# Side-chain changes in a minibinder against an Anaerococcus DUF3842 family protein

The target was a DUF3842 family protein from Anaerococcus.

Target sequence: MKIVVIDGQGGSIGASLVSKIKKENLDALVYGLGTNYFSSKAMKKAGADIIATGENAIVVNVKDCDYILGTTGIVITNSLHGEISKKIAKAIGKSEATRILIPFDCCKTLIVSKEKPSIEELLDEAVSVLVNLAKEKGPNLSPDLCK

Starting binder sequence: GYIFELVGEEPLSDGSEVEVYDKDSGRLVGAAFVDVDEENGKARLYAAPIEQVSPNVLVIRETFVLELDLDDIDATSPEFVQFFYDVVRDWLDQ

Predicted structure:
């Protein structure tokens, strides 16, 4: 099983996702794919099995993975302050992988509230979803469209 | 039904992105985009159902694709935008 974590900027979200995924001890290779060197280095330090940096690395490695994790920004052209190129967003959008996305920078959270979940809670929730999906190996794991 | 929100402006072009919302709940239920391959004379319409599996996590399990010849379409026409939305609607209704 191949799990891809994509991040940019300083890589803190990606690093936390990698660390939390590695703690689950899944039978998987965890790729840390950074838009820049700082983000991929952060994911390596967090325990990624393989890291790579840059547009082409992301484009190539999302073609043959089982899961992609990150914020919703990774599928949006010019997000992460321009670090998500059109090629990156398209490659993720075309992928056959199951994409597990956290709407962290969604505008629906414009109202500041103390009850807003912390970033750590959002990331724990995403990893819980990944673990549950990875355990679903019965005959009904495929979409209902495959009758 | 659905509400289709184009991210950006018409006419549709390479990389045009559409968000699809459920009309009654306002929840995001789909994403679509256009990929133009001018070198090979093709356009590809992609759409993905979006599933909210928990309060703060979205999952995309599959992406549908339709390939078109650029010679057969007028991407600048309002009719093509409506065609695109109709294709996406049909996929989401499956």
């Amino acid at each position: 099983m191949k799990i891809v974590v994509i991040d940019g900027q300083g890589g803190s979200i990606g690093a936390s996702l990698v660390s939390k995924i590695k703690k689950e001890n899944l039978d998987a290779l965890v790729y840390g794919l950074g838009t820049n060197y700082f983000s991929s280095k952060a994911m390596k330090k967090a325990g990624a099995d393989i890291i790579a940096t840059g547009e082409n690395a992301i484009v190539v490695n999302v073609k043959d993975c089982d899961y992609i994790l990150g914020t919703t920004g990774i599928v949006i052209t010019n997000s992460l302050h321009g670090e998500i190129s059109k090629k990156i967003a398209k490659a993720i959008g075309k992928s056959e992988a199951t994409r597990i996305l956290i709407p962290f920078d969604c505008c629906k959270t414009l109202i500041v509230s103390k009850e807003k979940p912390s970033i750590e809670e959002l990331l724990d929730e995403a990893v819980s979803v990944l673990v549950n999906l990875a355990k679903e190996k019965g005959p009904n794991l495929s979409p209902d469209l495959c009758k | 039904g659905y509400i289709f929100e184009l991210v950006g402006e018409e006419p549709l072009s390479d990389g045009s992105e559409v968000e699809v919302y459920d009309k009654d709940s306002g929840r995001l239920v789909g994403a679509a985009f256009v990929d133009v391959d001018e070198e090979n004379g093709k356009a590809r319409l992609y759409a993905a159902p979006i599933e909210q599996v928990s309060p703060n996590v979205l999952v995309i399990r599959e992406t549908f694709v339709l390939e078109l010849d650029l010679d057969d379409i007028d991407a600048t026409s309002p009719e093509f935008v409506q065609f695109f939305y109709d294709v996406v609607r049909d996929w989401l209704d499956q």

Every structure and binding outcome described here was predicted by computer, and none was measured.

## Lysine in place of Glu17

The starting design served as the first template, and the first variant put lysine in place of Glu17. This glutamate, on the binder's second strand, hydrogen-bonded to the target's Thr77.

Predicted binding was weaker, and the template stayed as it was. The variant could not be placed reliably on the target, so the lysine had no contacts to interpret. A longer, positively charged side chain may have been unable to take over the hydrogen bond.

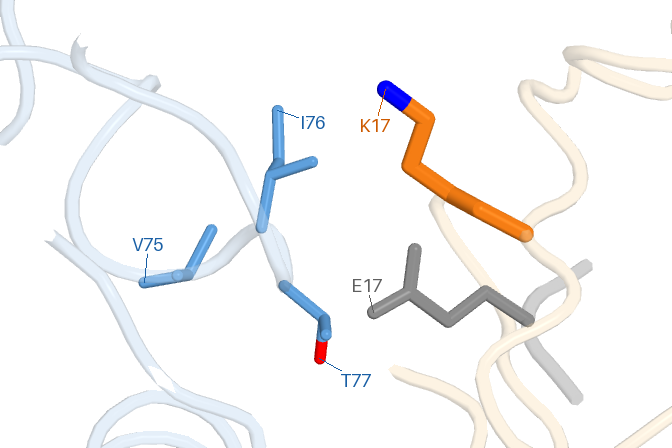
Lysine (orange) in place of the binder's Glu17 (gray), with the target's Val75, Ile76 and Thr77 in blue. Each close-up shows one of several predicted models, with close polar atoms joined by dashes; a bond that most other predictions lack is treated as absent in the text.

## Histidine in place of Phe33

On the binder's third strand, Phe33 rested against Gly93 in a target helix. This variant carried histidine there.

It was far less likely to bind, by the model, and phenylalanine was kept. No dependable binding pose emerged. Glycine leaves a flat patch on a helix that a nonpolar ring can cover, and the smaller, more polar histidine probably covered it poorly.

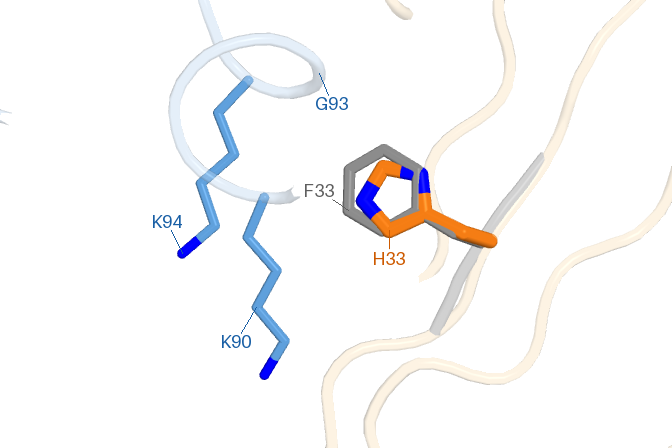
Histidine in place of Phe33, overlaid on the template's pose, beside the target's Lys90, Gly93 and Lys94.

## Tryptophan in place of Val59

Tryptophan went in place of Val59, a residue on the binder's fifth strand that touched the target's helical Leu133.

Predicted affinity was much lower, so the change was dropped. The model settled on no convincing arrangement of the two chains. Binder residues 58 and 60 formed backbone hydrogen bonds with the target's Leu101 and Arg99, and a bulky indole between them plausibly left the strands too little room to pair.

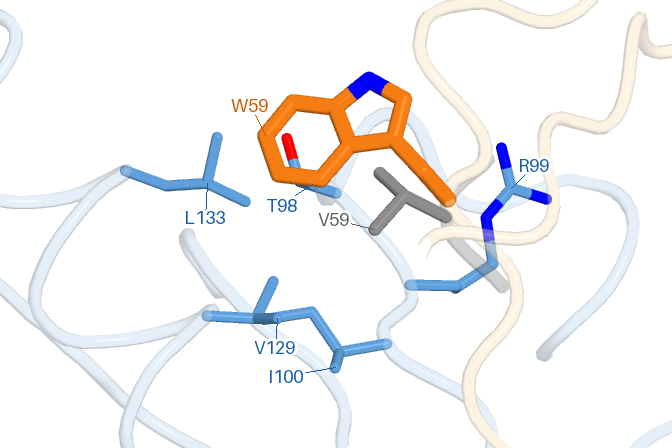
Tryptophan in place of Val59, overlaid on the template's pose, near the target's Arg99, Ile100, Val129 and Leu133.

## Asparagine in place of Phe33

The binder's Phe33, the ring lying over the target's Gly93, was changed to asparagine.

This variant underperformed in silico and was set aside. Its position on the target was too uncertain for contacts to be read. As with histidine, the likely interpretation was that this template depended on the ring's nonpolar packing.

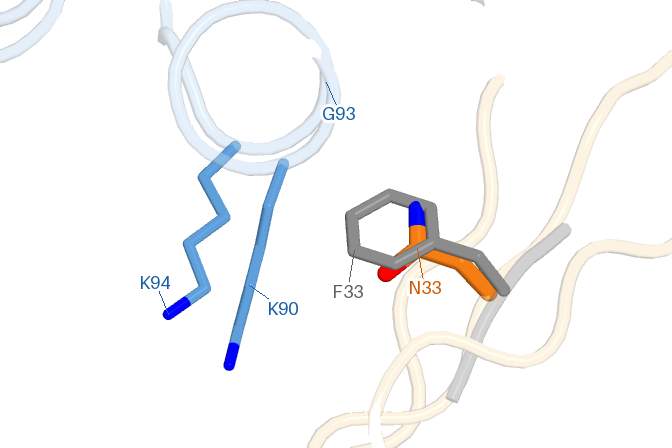
Asparagine in place of Phe33, with the target's Lys90, Gly93 and Lys94.

## Alanine in place of Lys23 and isoleucine in place of Val57

Two binder loop changes came together: alanine in place of Lys23 and isoleucine in place of Val57. Lys23 had no consistent contact with the target, whereas Val57 sat against Glu125, Ala126 and Val129 on a target helix.

Predicted binding was stronger, and both changes entered the template. Ala23 also made no lasting contact. Ile57 kept the valine's partners and additionally reached the target's Ile102, while the binder's Phe33 picked up a contact with the target's Lys90. The extra carbon of isoleucine may have filled space between the target's helix and strand, but neither change was tested alone, so the credit could not be assigned.

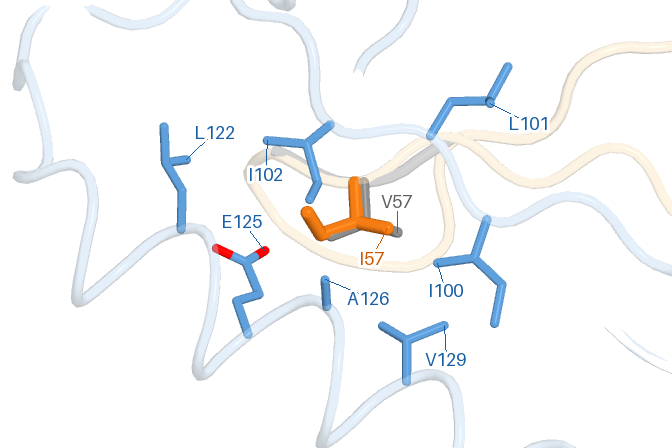
Isoleucine in place of Val57, among target residues including Ile102, Glu125, Ala126 and Val129.

## Glutamine in place of Glu17

The binder's Glu17, hydrogen-bond partner of the target's Thr77, was replaced with glutamine, which has a similar shape but no charge.

The variant was more likely to bind, by the model, and became the template. Gln17 hydrogen-bonded to the backbone of the target's Val75. An amide can both donate and accept hydrogen bonds and costs less to bury than a charged group, which could explain why it suited this largely nonpolar loop better than glutamate or lysine.

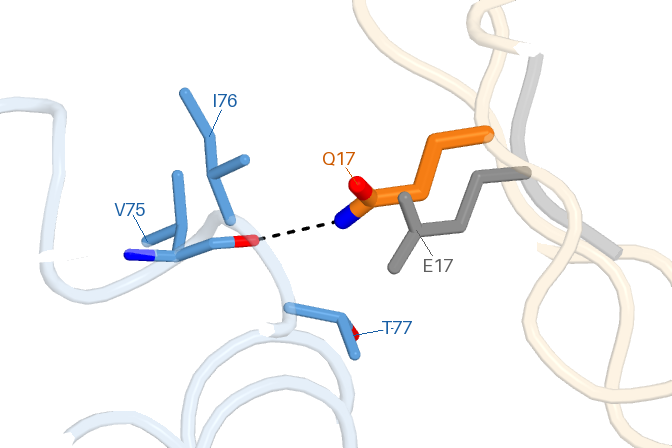
Glutamine in place of Glu17, next to the target's Val75, Ile76 and Thr77.

## Proline in place of Arg61

Just beyond the binder's fifth strand, the loop residue Arg61 formed a salt bridge with the target's Glu136. Proline was put in its place.

Predicted binding was far weaker, and arginine stayed. Pro61 only grazed the target's Thr98. Elsewhere, binder Asn56 gained a contact with target Pro117, and binder Asp35 lost its packing against target Lys94. Besides removing the salt bridge, proline restricts the backbone, so it may have distorted the neighboring strand pairing.

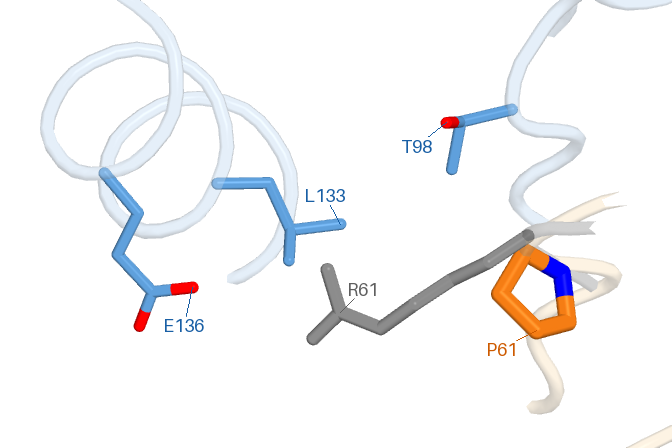
Proline in place of Arg61, with the target's Thr98, Leu133 and Glu136.

## Asparagine in place of Ala48

This variant had asparagine in place of Ala48, a residue on the binder's fourth strand that made no regular contact with the target.

It outperformed the template in silico and took its place. Asn48 lay against the target's Gly93 and hydrogen-bonded to its backbone, which is unusually accessible because glycine lacks a side chain. The binder's Gln17 and Glu19 also came to touch the target's Ile76, and its Val59 met the target's Ile100. The new hydrogen bond may have helped seat the whole sheet more closely.

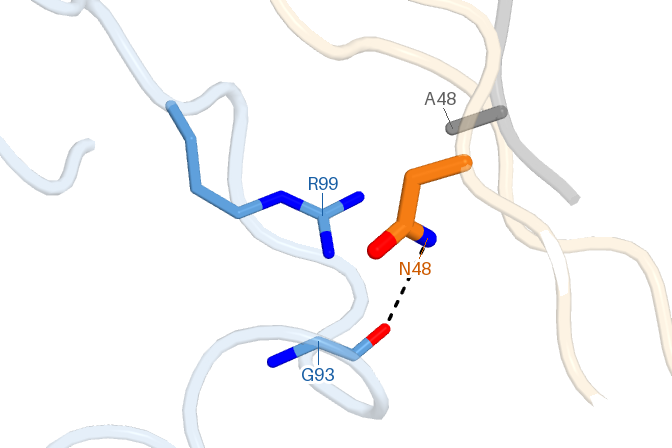
Asparagine in place of Ala48, with the target's Gly93 and Arg99.

## Phenylalanine in place of Ile57

The binder's Ile57 nestled among the target's Ile102, Glu125, Ala126 and Val129. Here it became phenylalanine.

Predicted affinity was sharply lower, and isoleucine was retained. Phe57 kept the other partners but lost the target's Val129, as did the binder's Val53. The target's Glu125 also lost its packing with binder Ser54 and its hydrogen bond to the backbone of binder Asn56. The ring was probably too large for the site and pushed the surrounding loop off the helix.

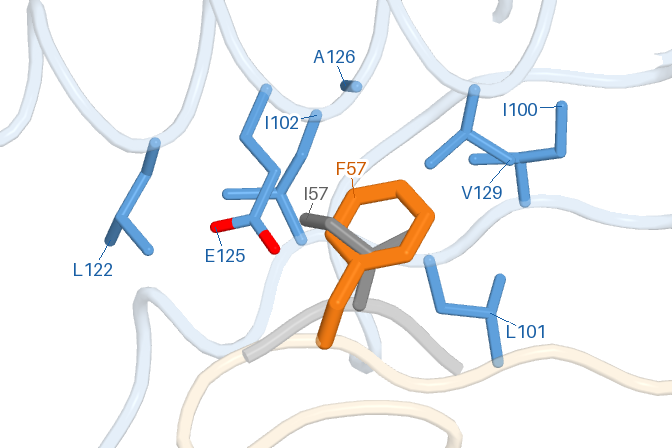
Phenylalanine in place of Ile57, among target residues including Ile102, Glu125, Ala126 and Val129.

## Asparagine in place of Phe33, with Asn48 present

Asparagine was again put in place of the binder's Phe33, now in a template carrying Gln17, Ala23, Asn48 and Ile57. Here the ring touched the target's Lys90, Gly93 and Lys94.

Predicted binding was about the same, and the template kept phenylalanine. Asn33 touched only Lys90, while the binder's Leu28 gained a contact with the target's Ile76. The same change had been harmful earlier, so its effect depended on the background. Perhaps Asn48 now held Gly93 well enough to make the ring less important, although the other accumulated changes could also have contributed.

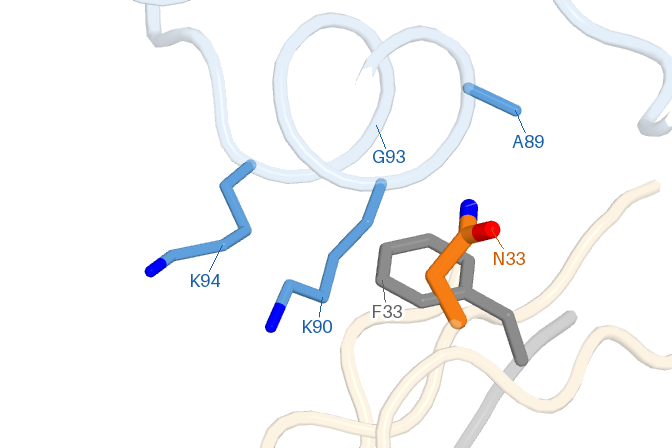
Asparagine in place of Phe33, beside the target's Ala89, Lys90, Gly93 and Lys94.

## Leucine in place of Glu19

Leucine was introduced in place of Glu19, which lay on the binder's second strand and leaned on the target's Ile76.

Predicted affinity was higher, and the change was carried forward. Leu19 touched the same Ile76, so the gain came with no new partner. A hydrocarbon side chain was presumably a better neighbor for isoleucine than a carboxylate, which prefers to remain in water.

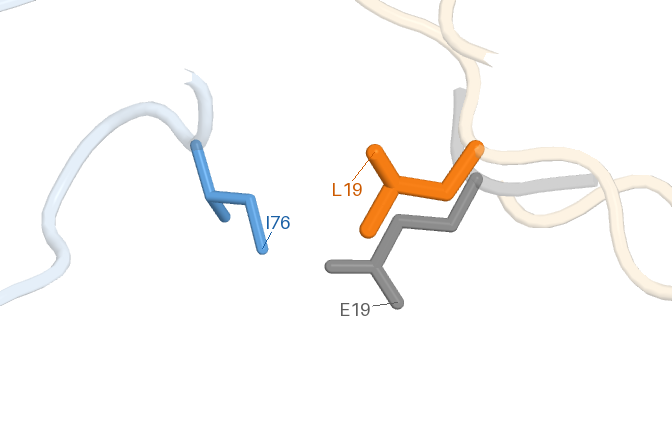
Leucine in place of Glu19, with the target's Ile76.

## Serine in place of Asp35

On the binder's third strand, Asp35 lay against the target's Lys90 and Lys94 and formed salt bridges with both. This variant had serine instead.

By the model, it was about as likely to bind as the template, which kept aspartate. Ser35 made just a hydrogen bond to Lys90. Exposed salt bridges often contribute little because water competes for both charges, which may be why that hydrogen bond sufficed.

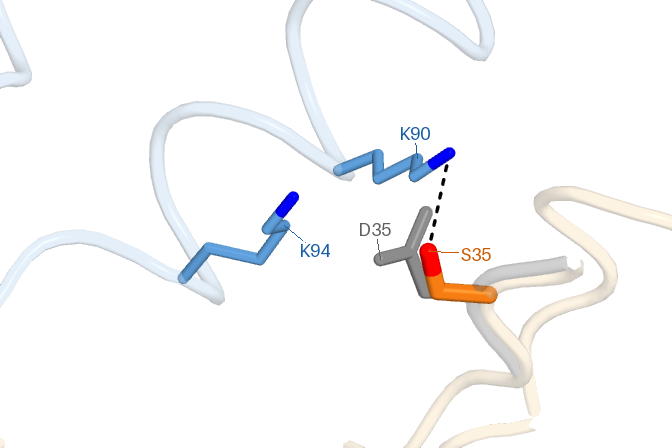
Serine in place of Asp35, with the target's Lys90 and Lys94.

## Tyrosine in place of Asn48

Tyrosine took the place of the binder's Asn48, which touched the target's Gly93 and hydrogen-bonded to its backbone.

The variant underperformed in silico, so asparagine remained. Tyr48 still touched Gly93 but lacked the hydrogen bond. The binder's Thr63 bonded to that backbone instead, and its Tyr21 reached the target's Lys108, without making up the difference. Taken with the alanine comparison, this suggested that the position favored a compact side chain able to bond to the backbone.

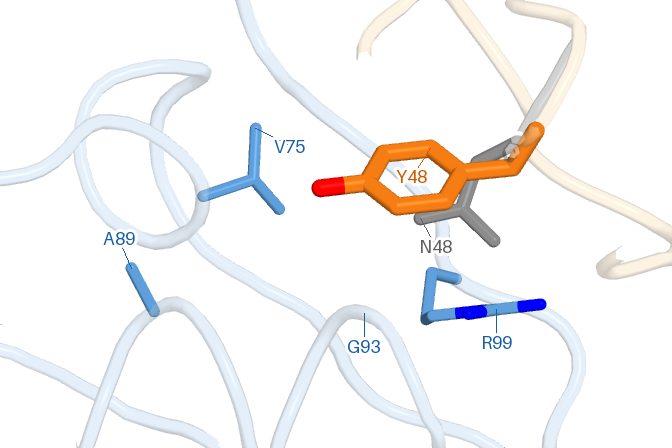
Tyrosine in place of Asn48, with the target's Val75, Ala89, Gly93 and Arg99.

## Arginine in place of Gln94

The binder's C-terminal Gln94, which had no persistent contact with the target, was exchanged for arginine.

Predicted affinity was essentially unchanged, and the change was not adopted. Arg94 likewise found no stable partner, consistent with a position outside the interface.

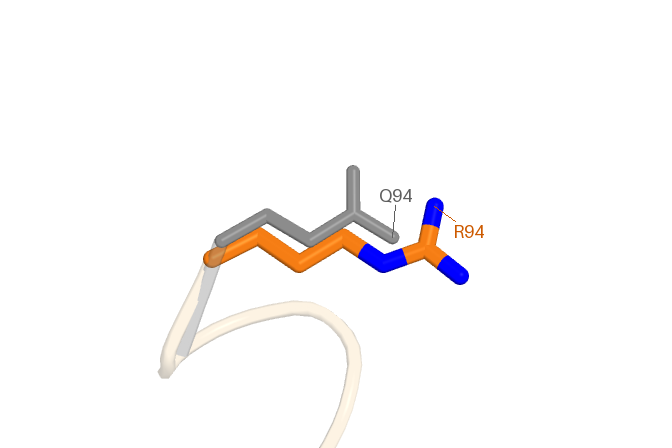
Arginine in place of the binder's Gln94, with no target residue near enough to be shown.

## Valine in place of Ala43 and aspartate in place of Leu58

This variant combined valine in place of Ala43, on the binder's fourth strand, with aspartate in place of Leu58, on its fifth. Ala43 did not consistently touch the target, while Leu58 paired backbone to backbone with the target's Leu101.

The pair performed about as well as the template in silico, and neither change was kept. Val43 stayed out of the interface, and Asp58 preserved the backbone hydrogen bond. That bond uses no side-chain atoms, which probably explained the tolerance, though the two changes were not assessed separately.

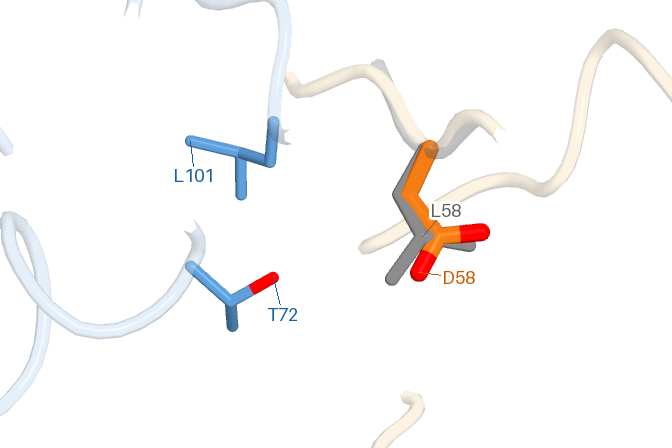
Aspartate in place of Leu58, with the target's Thr72 and Leu101.

## The final design and what the target wants

The best design overall carried Gln17, Leu19, Ala23, Asn48 and Ile57. Its predicted binding was far stronger than that of the starting design, and its interface was modelled with confidence.

Final binder sequence: GYIFELVGEEPLSDGSQVLVYDADSGRLVGAAFVDVDEENGKARLYANPIEQVSPNILVIRETFVLELDLDDIDATSPEFVQFFYDVVRDWLDQ

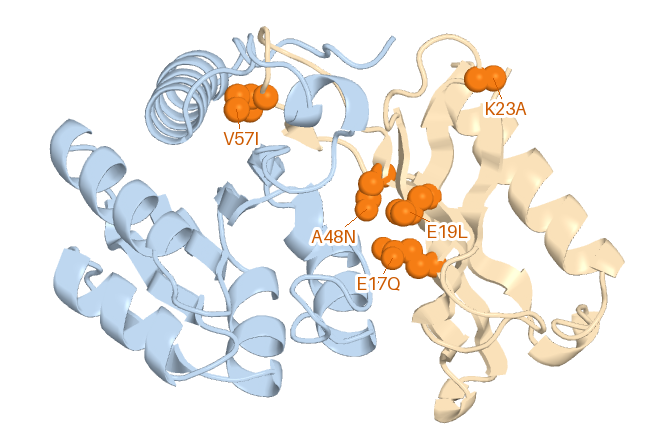
The whole final complex, with the target in pale blue, the binder in pale orange and the side chains that differ from the start as orange spheres.

The predictions favored a binder whose residues 58 to 60 paired as a strand with the target's Arg99 to Leu101, supported by modest, branched nonpolar side chains: isoleucine at 57, reaching the target's Ile102 and the helix around Ala126, and valine at 59 against the target's Ile100. In the preceding binder loop, Val53 covered the target's Val129, and Ser54 and Asn56 hydrogen-bonded to its Glu125.

Opposite the target's Val75 to Thr77 loop, the model preferred uncharged residues, with an amide at binder position 17 and leucine at 19. At the target's Gly93 it favored asparagine at binder position 48, alongside phenylalanine at 33, although that ring mattered less in the later background. Binder position 35 tolerated the loss of its salt bridges, and the changes tried at 43, 58 and 94 made little difference.

The predictions argued against large aromatic rings at binder positions 48, 57 and 59, lysine at 17, proline in place of Arg61, and polar replacements for Phe33 in a binder with little other support at the interface.